# Mutations in an antibody Fv against a bacterial toxin

The target was the toxin component of a bacterial toxin-antitoxin system: MEFEFDSNKSAINKTKHGIDFIEAQKLWTDVNRIEISARTEDEARFLVIAKIADKHWSGVITYRNDKIRIISVRRSRNEEVKIYES

The starting antibody Fv, numbered sequentially along each chain, was: VH: EVQLVESGPALVKPTQTLTLTCSFSGFSLSTKLLVISWIRQPPGKALEWLALIRIFGDVTYITYSSSLKTRLTISKDTSKSQVVLTMTNMDPVDTATYYCARNSNAKGITEPEFDLWGRGTLVTVSS VL: QPVLTQPPSASGTPGQRVTISCSGSSSNIGFHDVSWYQQVPGTAPKLLIYGNNKRASGVPDRFSGSKSATSASLAISGLQSEDEADYYCAAFDHSGGADIVFGGGTKLTVL

Structure prediction before any mutation:
């Protein structure tokens, strides 16, 4: 499983949300992670809901060049946590 | 026990719109996640996935087959415990048995695991 | 040009081991889990294997699945006459969007 991302966006994400896209790769170690297709017209995007330790995170990703491209990551909203725990 | 039953017309004329209903029982959408796909099979041919709807309470997520997305609409009717598929501009090549199926793993589209299938409904498209 | 390629037919005699292949690409089997389905003629498909190698409830342990690189394999050991059916692999494919794709199916004949 290989990842790619924009390094500037990763640094901004760390400042804004407390996680960079290197640490966010840990979401894919969660065997209970949920991946939901987002409605788009151009490039398919997915919302990944998973845990790192006791915290729920939601990442927006796409598949590009057979890699997981991480676009953004934030703490999960309450409705996303409910979906994960259901 | 969760059960799925497909219903719809047996015969459709070319250019008409097909509406299929998947009725489910033994399950409450207000408290539990349900993931339903529509899958078809032309006589003597392979299975083809059409669309998926993920339902938790009033929240839904929908994915359509990339090749058929302009012809497909999937929705829910919570009060009737139903999922509805609409397919526009039917053609004789769309003749198939149409199944609804549940994905038992609630992880969504990247892990297909269709553990419960309806019996299917044959739709013939003929002039 | 099916996204997942299976041999159209396979055969064996009772007691033998038969394998059915499913060939894909890096955008499907190479990246995502495979599931397998059995379809007895005139009936709906039945889940056999999910998560590449996990048996569904009620499936005998003579059915097994494996995956290597961009290919998956279903193995049936101790072949029985009731195993005569069509077999389909399935996986998620991200090359053209977000699609679940099935293989073309393999008709297994027990001789």
């Amino acid at each position: 499983m290989e990842f790619e991302f924009d390094s500037n966006k990763s640094a901004i994400n760390k400042t804004k949300h407390g996680i960079d896209f290197i640490e966010a790769q840990k979401l894919w170690t969660d065997v209970n992670r949920i991946e939901i297709s987002a409605r788009t017209e151009d490039e398919a995007r997915f919302l990944v809901i998973a845990k790192i330790a006791d915290k729920h995170w939601s990442g927006v990703i796409t598949y590009r060049n057979d890699k997981i491209r991480i676009i953004s990551v934030r703490r999960s909203r309450n409705e996303e946590v409910k979906i994960y725990e259901s | 026990e969760v059960q799925l039953v497909e219903s719809g017309p047996a015969l459709v004329k070319p250019t008409q719109t097909l509406t299929l209903t998947c009725s489910f029982s033994g399950f409450s959408l207000s408290t539990k996640l349900l993931v339903i796909s529509w899958i078809r099979q032309p006589p003597g041919k392979a299975l083809e996935w059409l669309a998926l709807i993920r339902i938790f309470g009033d929240v839904t997520y929908i994915t359509y087959s990339s090749s058929l997305k302009t012809r497909l609409t999937i929705s829910k009717d919570t009060s009737k415990s139903q999922v509805v598929l609409t397919m526009t501009n039917m053609d004789p090549v769309d003749t198939a048995t149409y199944y609804c199926a549940r994905n038992s793993n609630a992880k969504g589209i990247t892990e297909p695991e269709f553990d419960l299938w309806g019996r299917g409904t044959l739709v013939t498209v003929s002039s | 040009q099916p996204v997942l390629t299976q041999p159209p037919s396979a055969s064996g005699t009772p007691g033998q081991r038969v394998t059915i292949s499913c060939s894909g690409s890096s955008s499907n089997i190479g990246f995502h889990d495979v599931s397998w389905y059995q379809q007895v003629p005139g009936t709906a498909p039945k889940l056999l294997i999910y998560g590449n190698n996990k048996r569904a409830s009620g499936v005998p342990d003579r059915f097994s699945g494996s995956k290597s690189a961009t290919s998956a394999s279903l193995a049936i050991s101790g072949l029985q006459s009731e195993d005569e059916a069509d077999y389909y692999c399935a996986a998620f494919d991200h090359s053209g969007g977000a699609d679940i794709v099935f293989g073309g199916g393999t008709k297994l004949t027990v001789l």

All structures and changes in binding were predictions, not measurements.

## Heavy-chain R54Q

The heavy-chain R54Q variant was predicted to bind far more tightly than the starting design and became the reference, the design on which further mutations were made and judged. In CDR-H2, Arg54 had rested against target Ile36, whereas Gln54 hydrogen-bonded to the backbone of target Glu35. Heavy-chain Thr110 also gained a hydrogen bond to Glu35. A compact, neutral amide probably suited the exposed backbone of this strand better than a long, charged side chain.

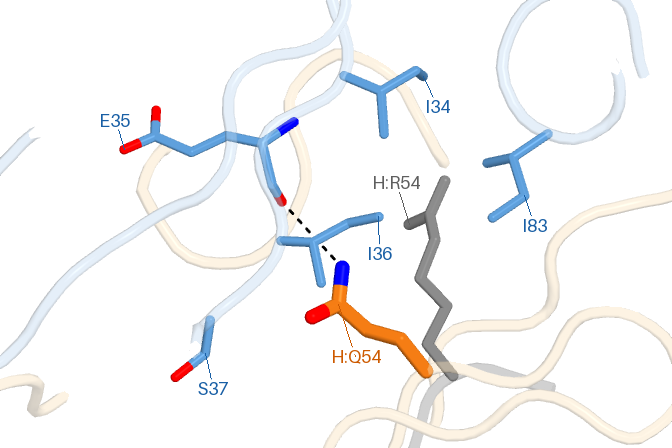
Heavy-chain R54Q, with the old side chain gray, the new one orange, and target Ile34 to Ser37 and Ile83 blue. Here and below, any dashes link polar atoms that lie close in one sampled model; only those that persist from model to model count as bonds in the text.

## Heavy-chain G108K

Heavy-chain G108K left predicted binding about the same and was not kept. Gly108, in CDR-H3, had only grazed target Glu35. Lysine packed against both Glu35 and Arg33, but its positive charge lay near that of the arginine, which may have cancelled the benefit.

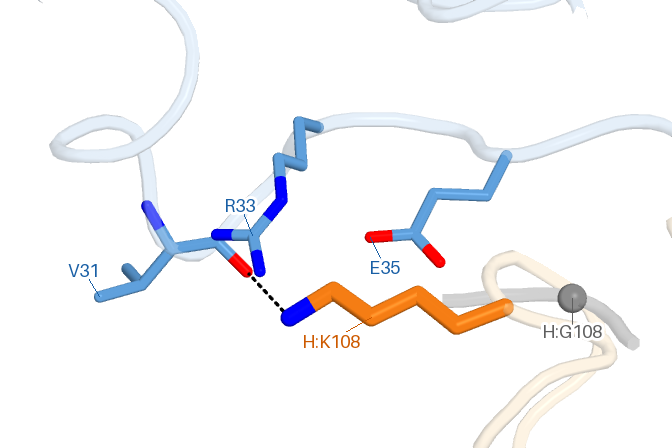
Heavy-chain G108K beside target Val31, Arg33 and Glu35.

## Light-chain F31I

The light-chain F31I variant was expected to bind about as well as the reference, which stayed in place. In CDR-L1, isoleucine preserved the contacts of Phe31 with target Tyr63, Asp66 and Lys67, although contact with Ile68 and neighboring hydrogen bonds to Asp66 were lost. A sizable hydrophobic group apparently sufficed without an aromatic ring.

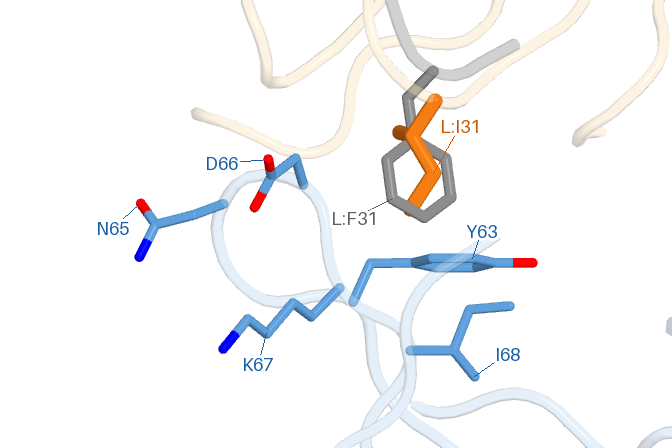
Light-chain F31I with target Tyr63 and Asn65 to Ile68.

## Heavy-chain Y61I with light-chain H94N and G97D

Together, heavy-chain Y61I and light-chain H94N and G97D were predicted to impair binding severely and were discarded. In the reference, Tyr61 lay against target Ile36, His94 met target Tyr63 and hydrogen-bonded to Asp66, and Gly97 skimmed target Ala44. The variant could not be placed reliably on the target, so its contacts offered no explanation.

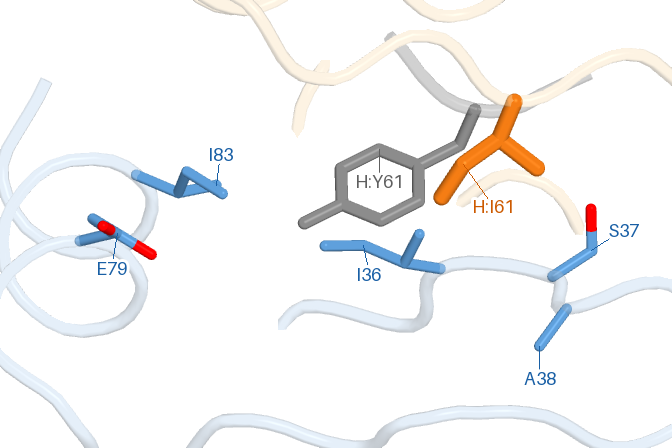
Heavy-chain Y61I near target Ile36, Ser37 and Ile83.

## Heavy-chain T110N with light-chain S27D and F31G

A variant combining heavy-chain T110N with light-chain S27D and F31G was expected to be a much weaker binder and was set aside. Asn110 kept the hydrogen bond to target Glu35 but lost threonine's contact with Tyr63. Asp27 remained peripheral, near the like-charged target Asp66, while Gly31 gave up all the packing of Phe31. Uncovering target Tyr63 and the adjoining loop was a plausible cause, though no mutation was isolated.

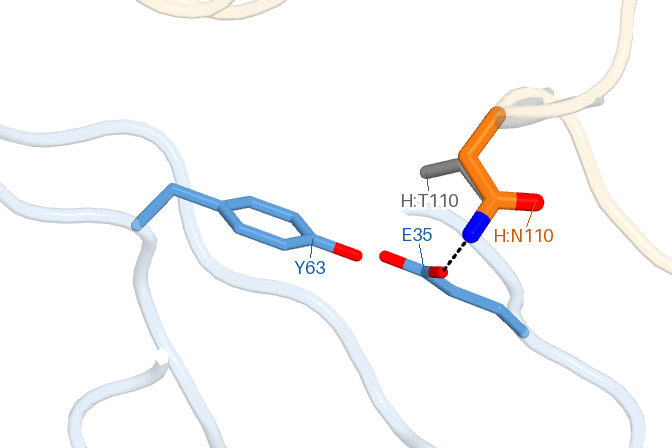
Heavy-chain T110N with target Glu35 and Tyr63.

## Heavy-chain F56N

With heavy-chain F56N, the Fv was predicted to bind far more weakly, so Phe56 stayed. Its ring had extended from CDR-H2 across Lys82, Ile83 and Ser86, at the end of the target's last helix. Asparagine reached only Ile83, suggesting that this patch called for a broad nonpolar surface.

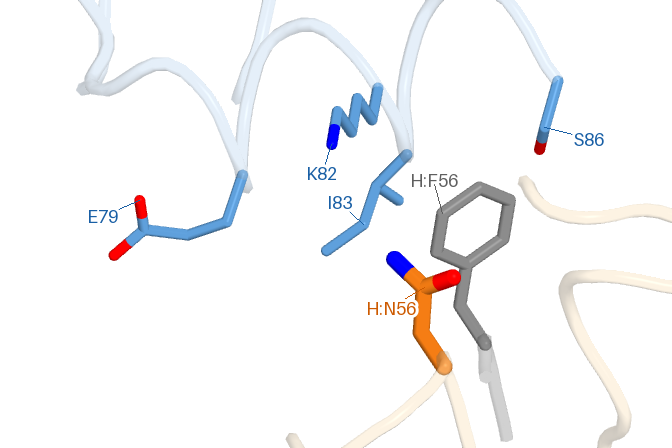
Heavy-chain F56N near target Glu79, Lys82, Ile83 and Ser86.

## Heavy-chain K32H with light-chain F31H

Pairing heavy-chain K32H with light-chain F31H was predicted to impair binding greatly, and neither was retained. Heavy-chain residue 32 hardly reached target Ser86 in either form. Light-chain His31, however, lost the packing of phenylalanine and merely brushed target Met1 and Asp66. Since isoleucine had been tolerated there, histidine's polarity was the likelier problem, although the pair left this unproven.

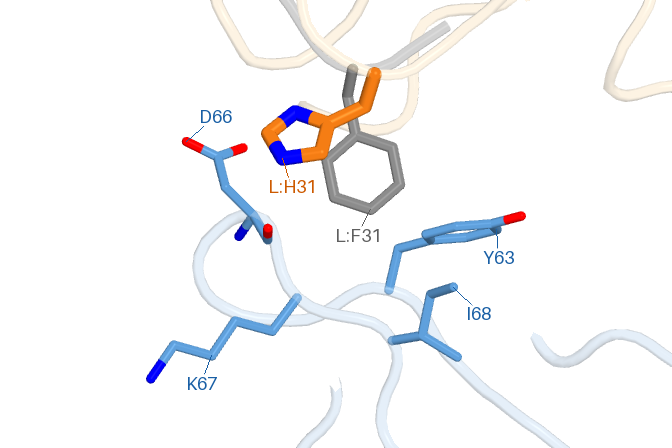
Light-chain F31H with target Tyr63, Asp66, Lys67 and Ile68.

## Heavy-chain L33S and F56S with light-chain H32R

The variant bearing heavy-chain L33S and F56S and light-chain H32R was expected to be a far weaker binder and was dropped. Ser33 hydrogen-bonded to target Ser86, as the leucine backbone had, while Ser56 lost target Lys82 and Ser86. Light-chain Arg32 stayed against target Tyr63, adding a hydrogen bond to it and a salt bridge to Glu35, but approached the positive Arg33. The new polar contacts may have been outweighed by repulsion and the missing ring.

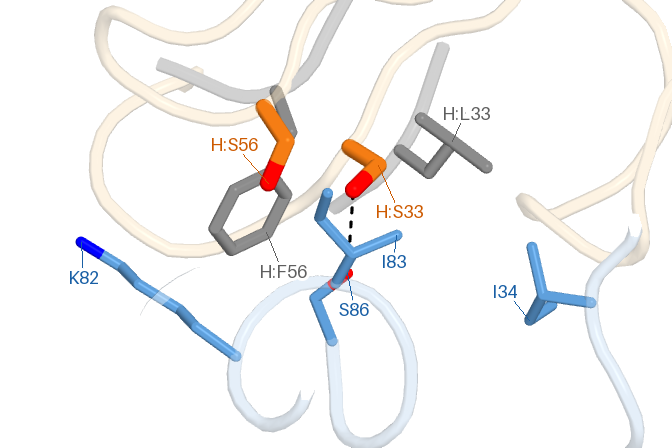
Heavy-chain F56S and L33S with target Ile34, Lys82, Ile83 and Ser86.

## Heavy-chain K107R and G108L

Heavy-chain K107R and G108L were jointly predicted to improve binding, and this variant became the reference. Lys107 had bonded to the backbone of target Val31, close to the like charge of Arg33. Arg107 instead hydrogen-bonded to the backbones of target Asn32 and Tyr84, packed against Asn32 and Ile34, and paired its own backbone with that of Glu35. Leu108 covered target Arg33 and Glu35 without adding charge. Both the bridging guanidinium group and the neutral packing could have helped.

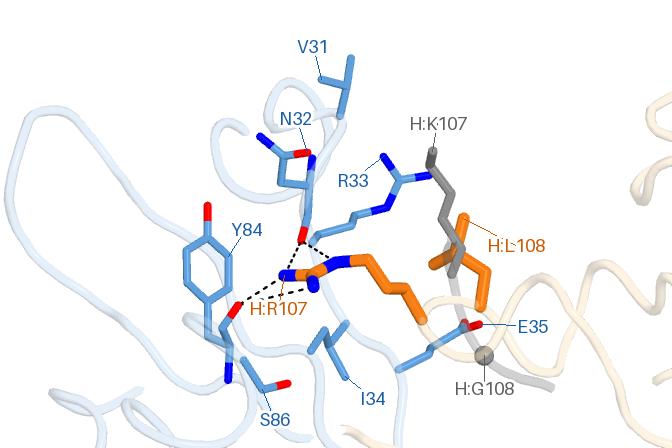
Heavy-chain K107R and G108L with target Val31 to Glu35, Tyr84 and Ser86.

## Heavy-chain V59A, T60S and N103D

The heavy-chain V59A, T60S and N103D variant was predicted to bind more tightly and replaced the reference. Direct contacts did not explain this: Val59 had scarcely reached target Glu79, and none of the new residues touched the target consistently. Elsewhere, heavy-chain Leu33 gained contact with target Ile34, and the heavy-chain Ile109 backbone bonded to target Glu35, so the loops may have settled differently.

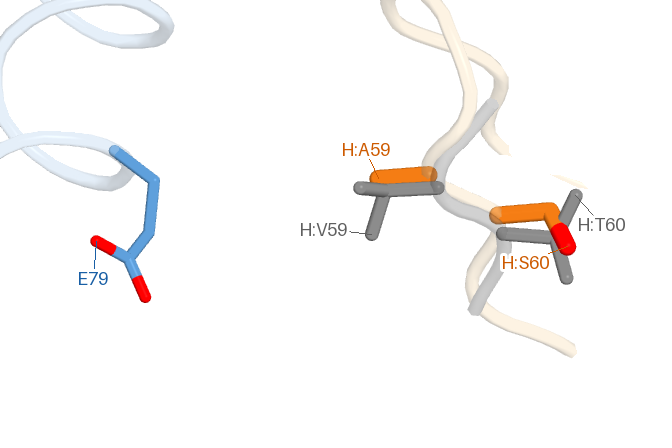
Heavy-chain V59A and T60S with target Glu79.

## Heavy-chain L108G

The heavy-chain reversion L108G was predicted to impair binding, and leucine was retained. Glycine lost the packing against target Glu35, and the backbones of heavy-chain Ile109 and Thr110 lost their hydrogen bonds to that residue. This isolated a contribution from Leu108, which perhaps also held CDR-H3 in shape better than flexible glycine.

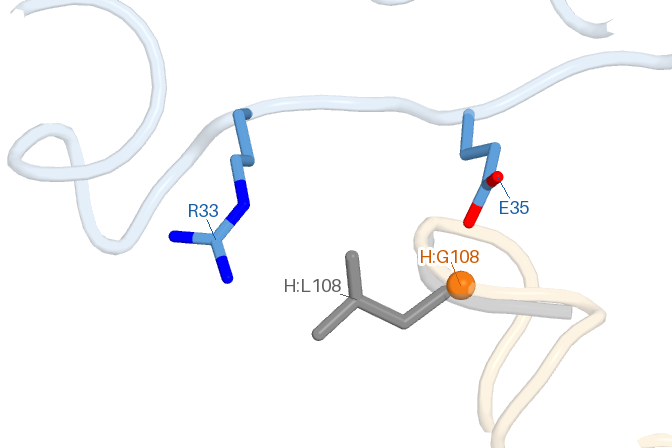
Heavy-chain L108G beside target Arg33 and Glu35.

## Heavy-chain L33Y

Heavy-chain L33Y was expected to give a weaker binder and was not adopted. Leu33, in CDR-H1, had packed against target Ile34, which tyrosine only brushed. Heavy-chain Phe56 exchanged target Lys82 and Ser86 for Ile34 and Ile36, and heavy-chain Gln54 lost a hydrogen bond to the target Ser37 backbone. The bulkier ring seemed to displace its neighbors.

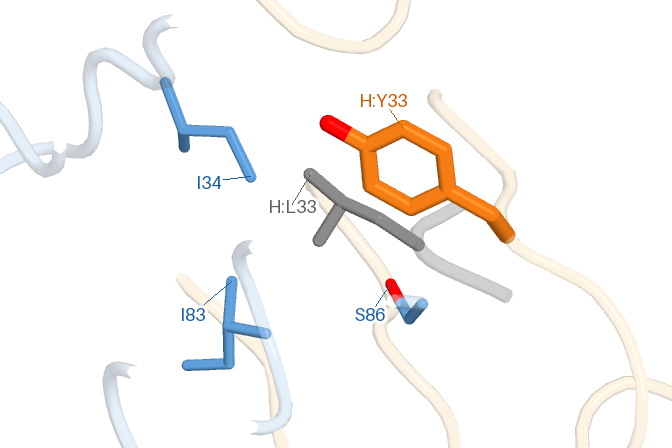
Heavy-chain L33Y with target Ile34, Ile83 and Ser86.

## Heavy-chain Y61F

Heavy-chain Y61F made little difference to predicted binding, and the reference stood. Phenylalanine lay against target Ile36 and Ile83 just as tyrosine had, implying that the hydroxyl added little at this hydrophobic patch.

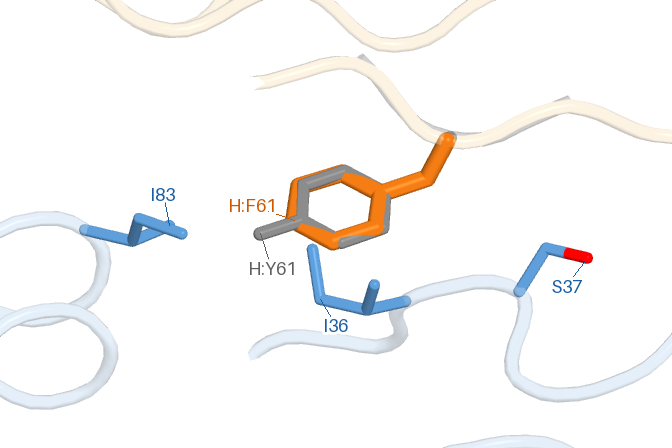
Heavy-chain Y61F with target Ile36, Ser37 and Ile83.

## Heavy-chain Q54N

The heavy-chain Q54N variant was predicted to bind much more weakly and was rejected. Gln54 had hydrogen-bonded to the backbones of target Glu35 and Ser37 while resting on Ile36. Asparagine made no lasting contact. It offered the same amide on a side chain one methylene shorter, so reach appeared to matter as well as chemistry.

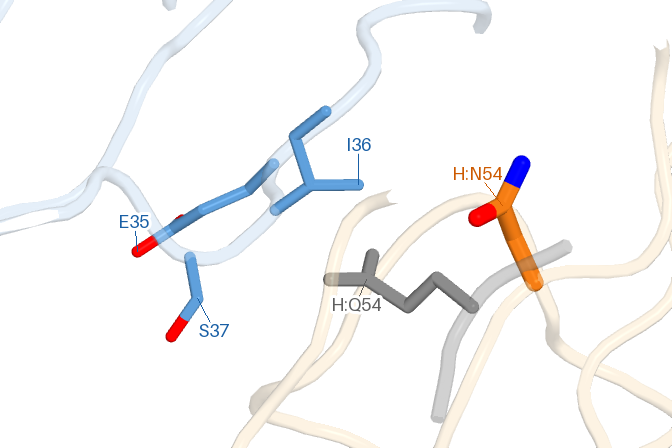
Heavy-chain Q54N beside target Glu35, Ile36 and Ser37.

## Heavy-chain Q54H, R107K and L108I

Combining heavy-chain Q54H, R107K and L108I was expected to yield a far weaker binder, and the reference was kept. His54 still touched target Ile36 but lacked glutamine's hydrogen bonds, and Lys107 lacked arginine's bonds to target Asn32 and Tyr84. Ile108 spread over target Arg33, Ile34 and Glu35. The wider packing apparently could not replace those bonds, although the individual effects were not separated.

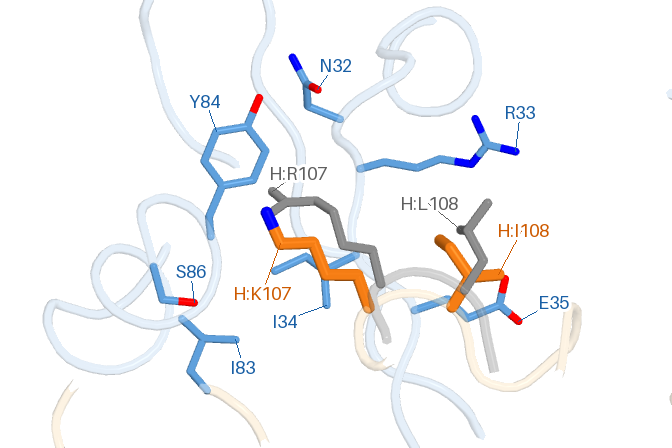
Heavy-chain R107K and L108I with target Asn32 to Glu35 and Tyr84.

## Heavy-chain Y61W

With heavy-chain Y61W, predicted binding was essentially unchanged, so tyrosine remained. Tryptophan covered the same target residues, Ile36 and Ile83. The site seemed to accept a larger aromatic ring without rewarding it.

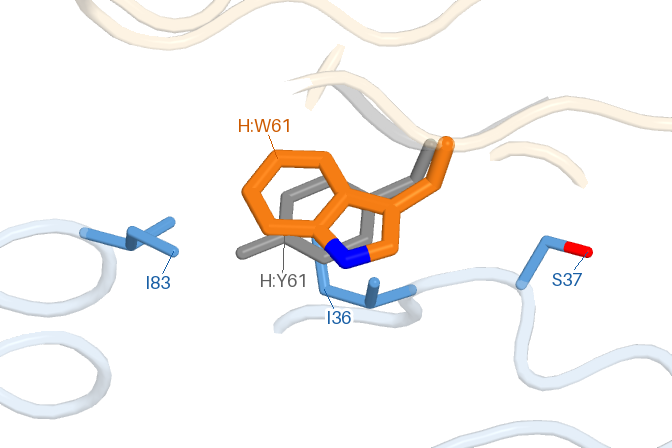
Heavy-chain Y61W near target Ile36, Ser37 and Ile83.

## Heavy-chain F56N in a later background

Made again in the updated reference, heavy-chain F56N was predicted to impair binding and was not kept. Asn56 still touched target Ile83 and this time hydrogen-bonded to Ser86, but lost the ring's packing against Lys82 and Ser86. The new bond may have been why the penalty was smaller than before.

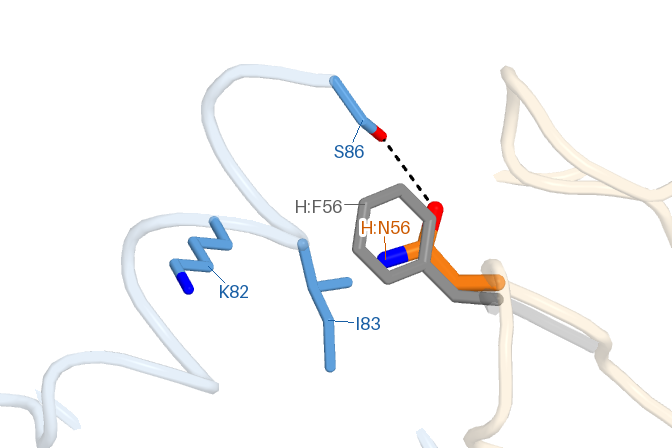
Heavy-chain F56N with target Lys82, Ile83 and Ser86.

## The resulting design

The best design carried heavy-chain R54Q, V59A, T60S, N103D, K107R and G108L, with the light chain unchanged. Its interface was modelled with confidence, and it was predicted to bind far more tightly than the starting Fv.

Its sequence was: VH: EVQLVESGPALVKPTQTLTLTCSFSGFSLSTKLLVISWIRQPPGKALEWLALIQIFGDASYITYSSSLKTRLTISKDTSKSQVVLTMTNMDPVDTATYYCARDSNARLITEPEFDLWGRGTLVTVSS VL: QPVLTQPPSASGTPGQRVTISCSGSSSNIGFHDVSWYQQVPGTAPKLLIYGNNKRASGVPDRFSGSKSATSASLAISGLQSEDEADYYCAAFDHSGGADIVFGGGTKLTVL

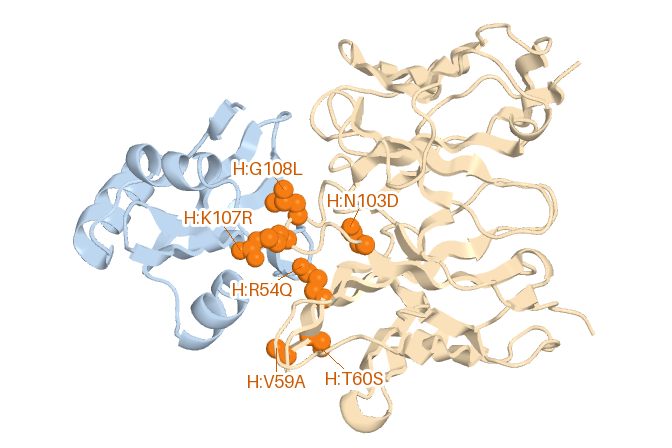
The final complex, with the target pale blue, the binder pale orange and side chains differing from the start as orange spheres.

## What the target asked of a binder

The predictions favored hydrogen bonds to the target's backbone in and around the Ile34 to Ser37 strand. Heavy-chain position 54 did best with glutamine, and arginine at 107 supplied further bonds, although it was never tested alone. Heavy-chain Leu108 appeared to support the bonds from Ile109 and Thr110 to target Glu35.

Around this polar center, the predictions favored hydrophobic cover. In the heavy chain, that meant phenylalanine at 56 against the target's last helix, leucine at 33 against target Ile34, and tyrosine, phenylalanine or tryptophan at 61 over target Ile36 and Ile83. Light-chain position 31 accepted phenylalanine or isoleucine beside target Tyr63.

The clearest changes to avoid were all in the heavy chain: shortening Gln54, making Phe56 small and polar, enlarging Leu33 to tyrosine and removing the Leu108 side chain. Glycine or histidine at light-chain position 31 also looked unfavorable, though each was seen only alongside other mutations.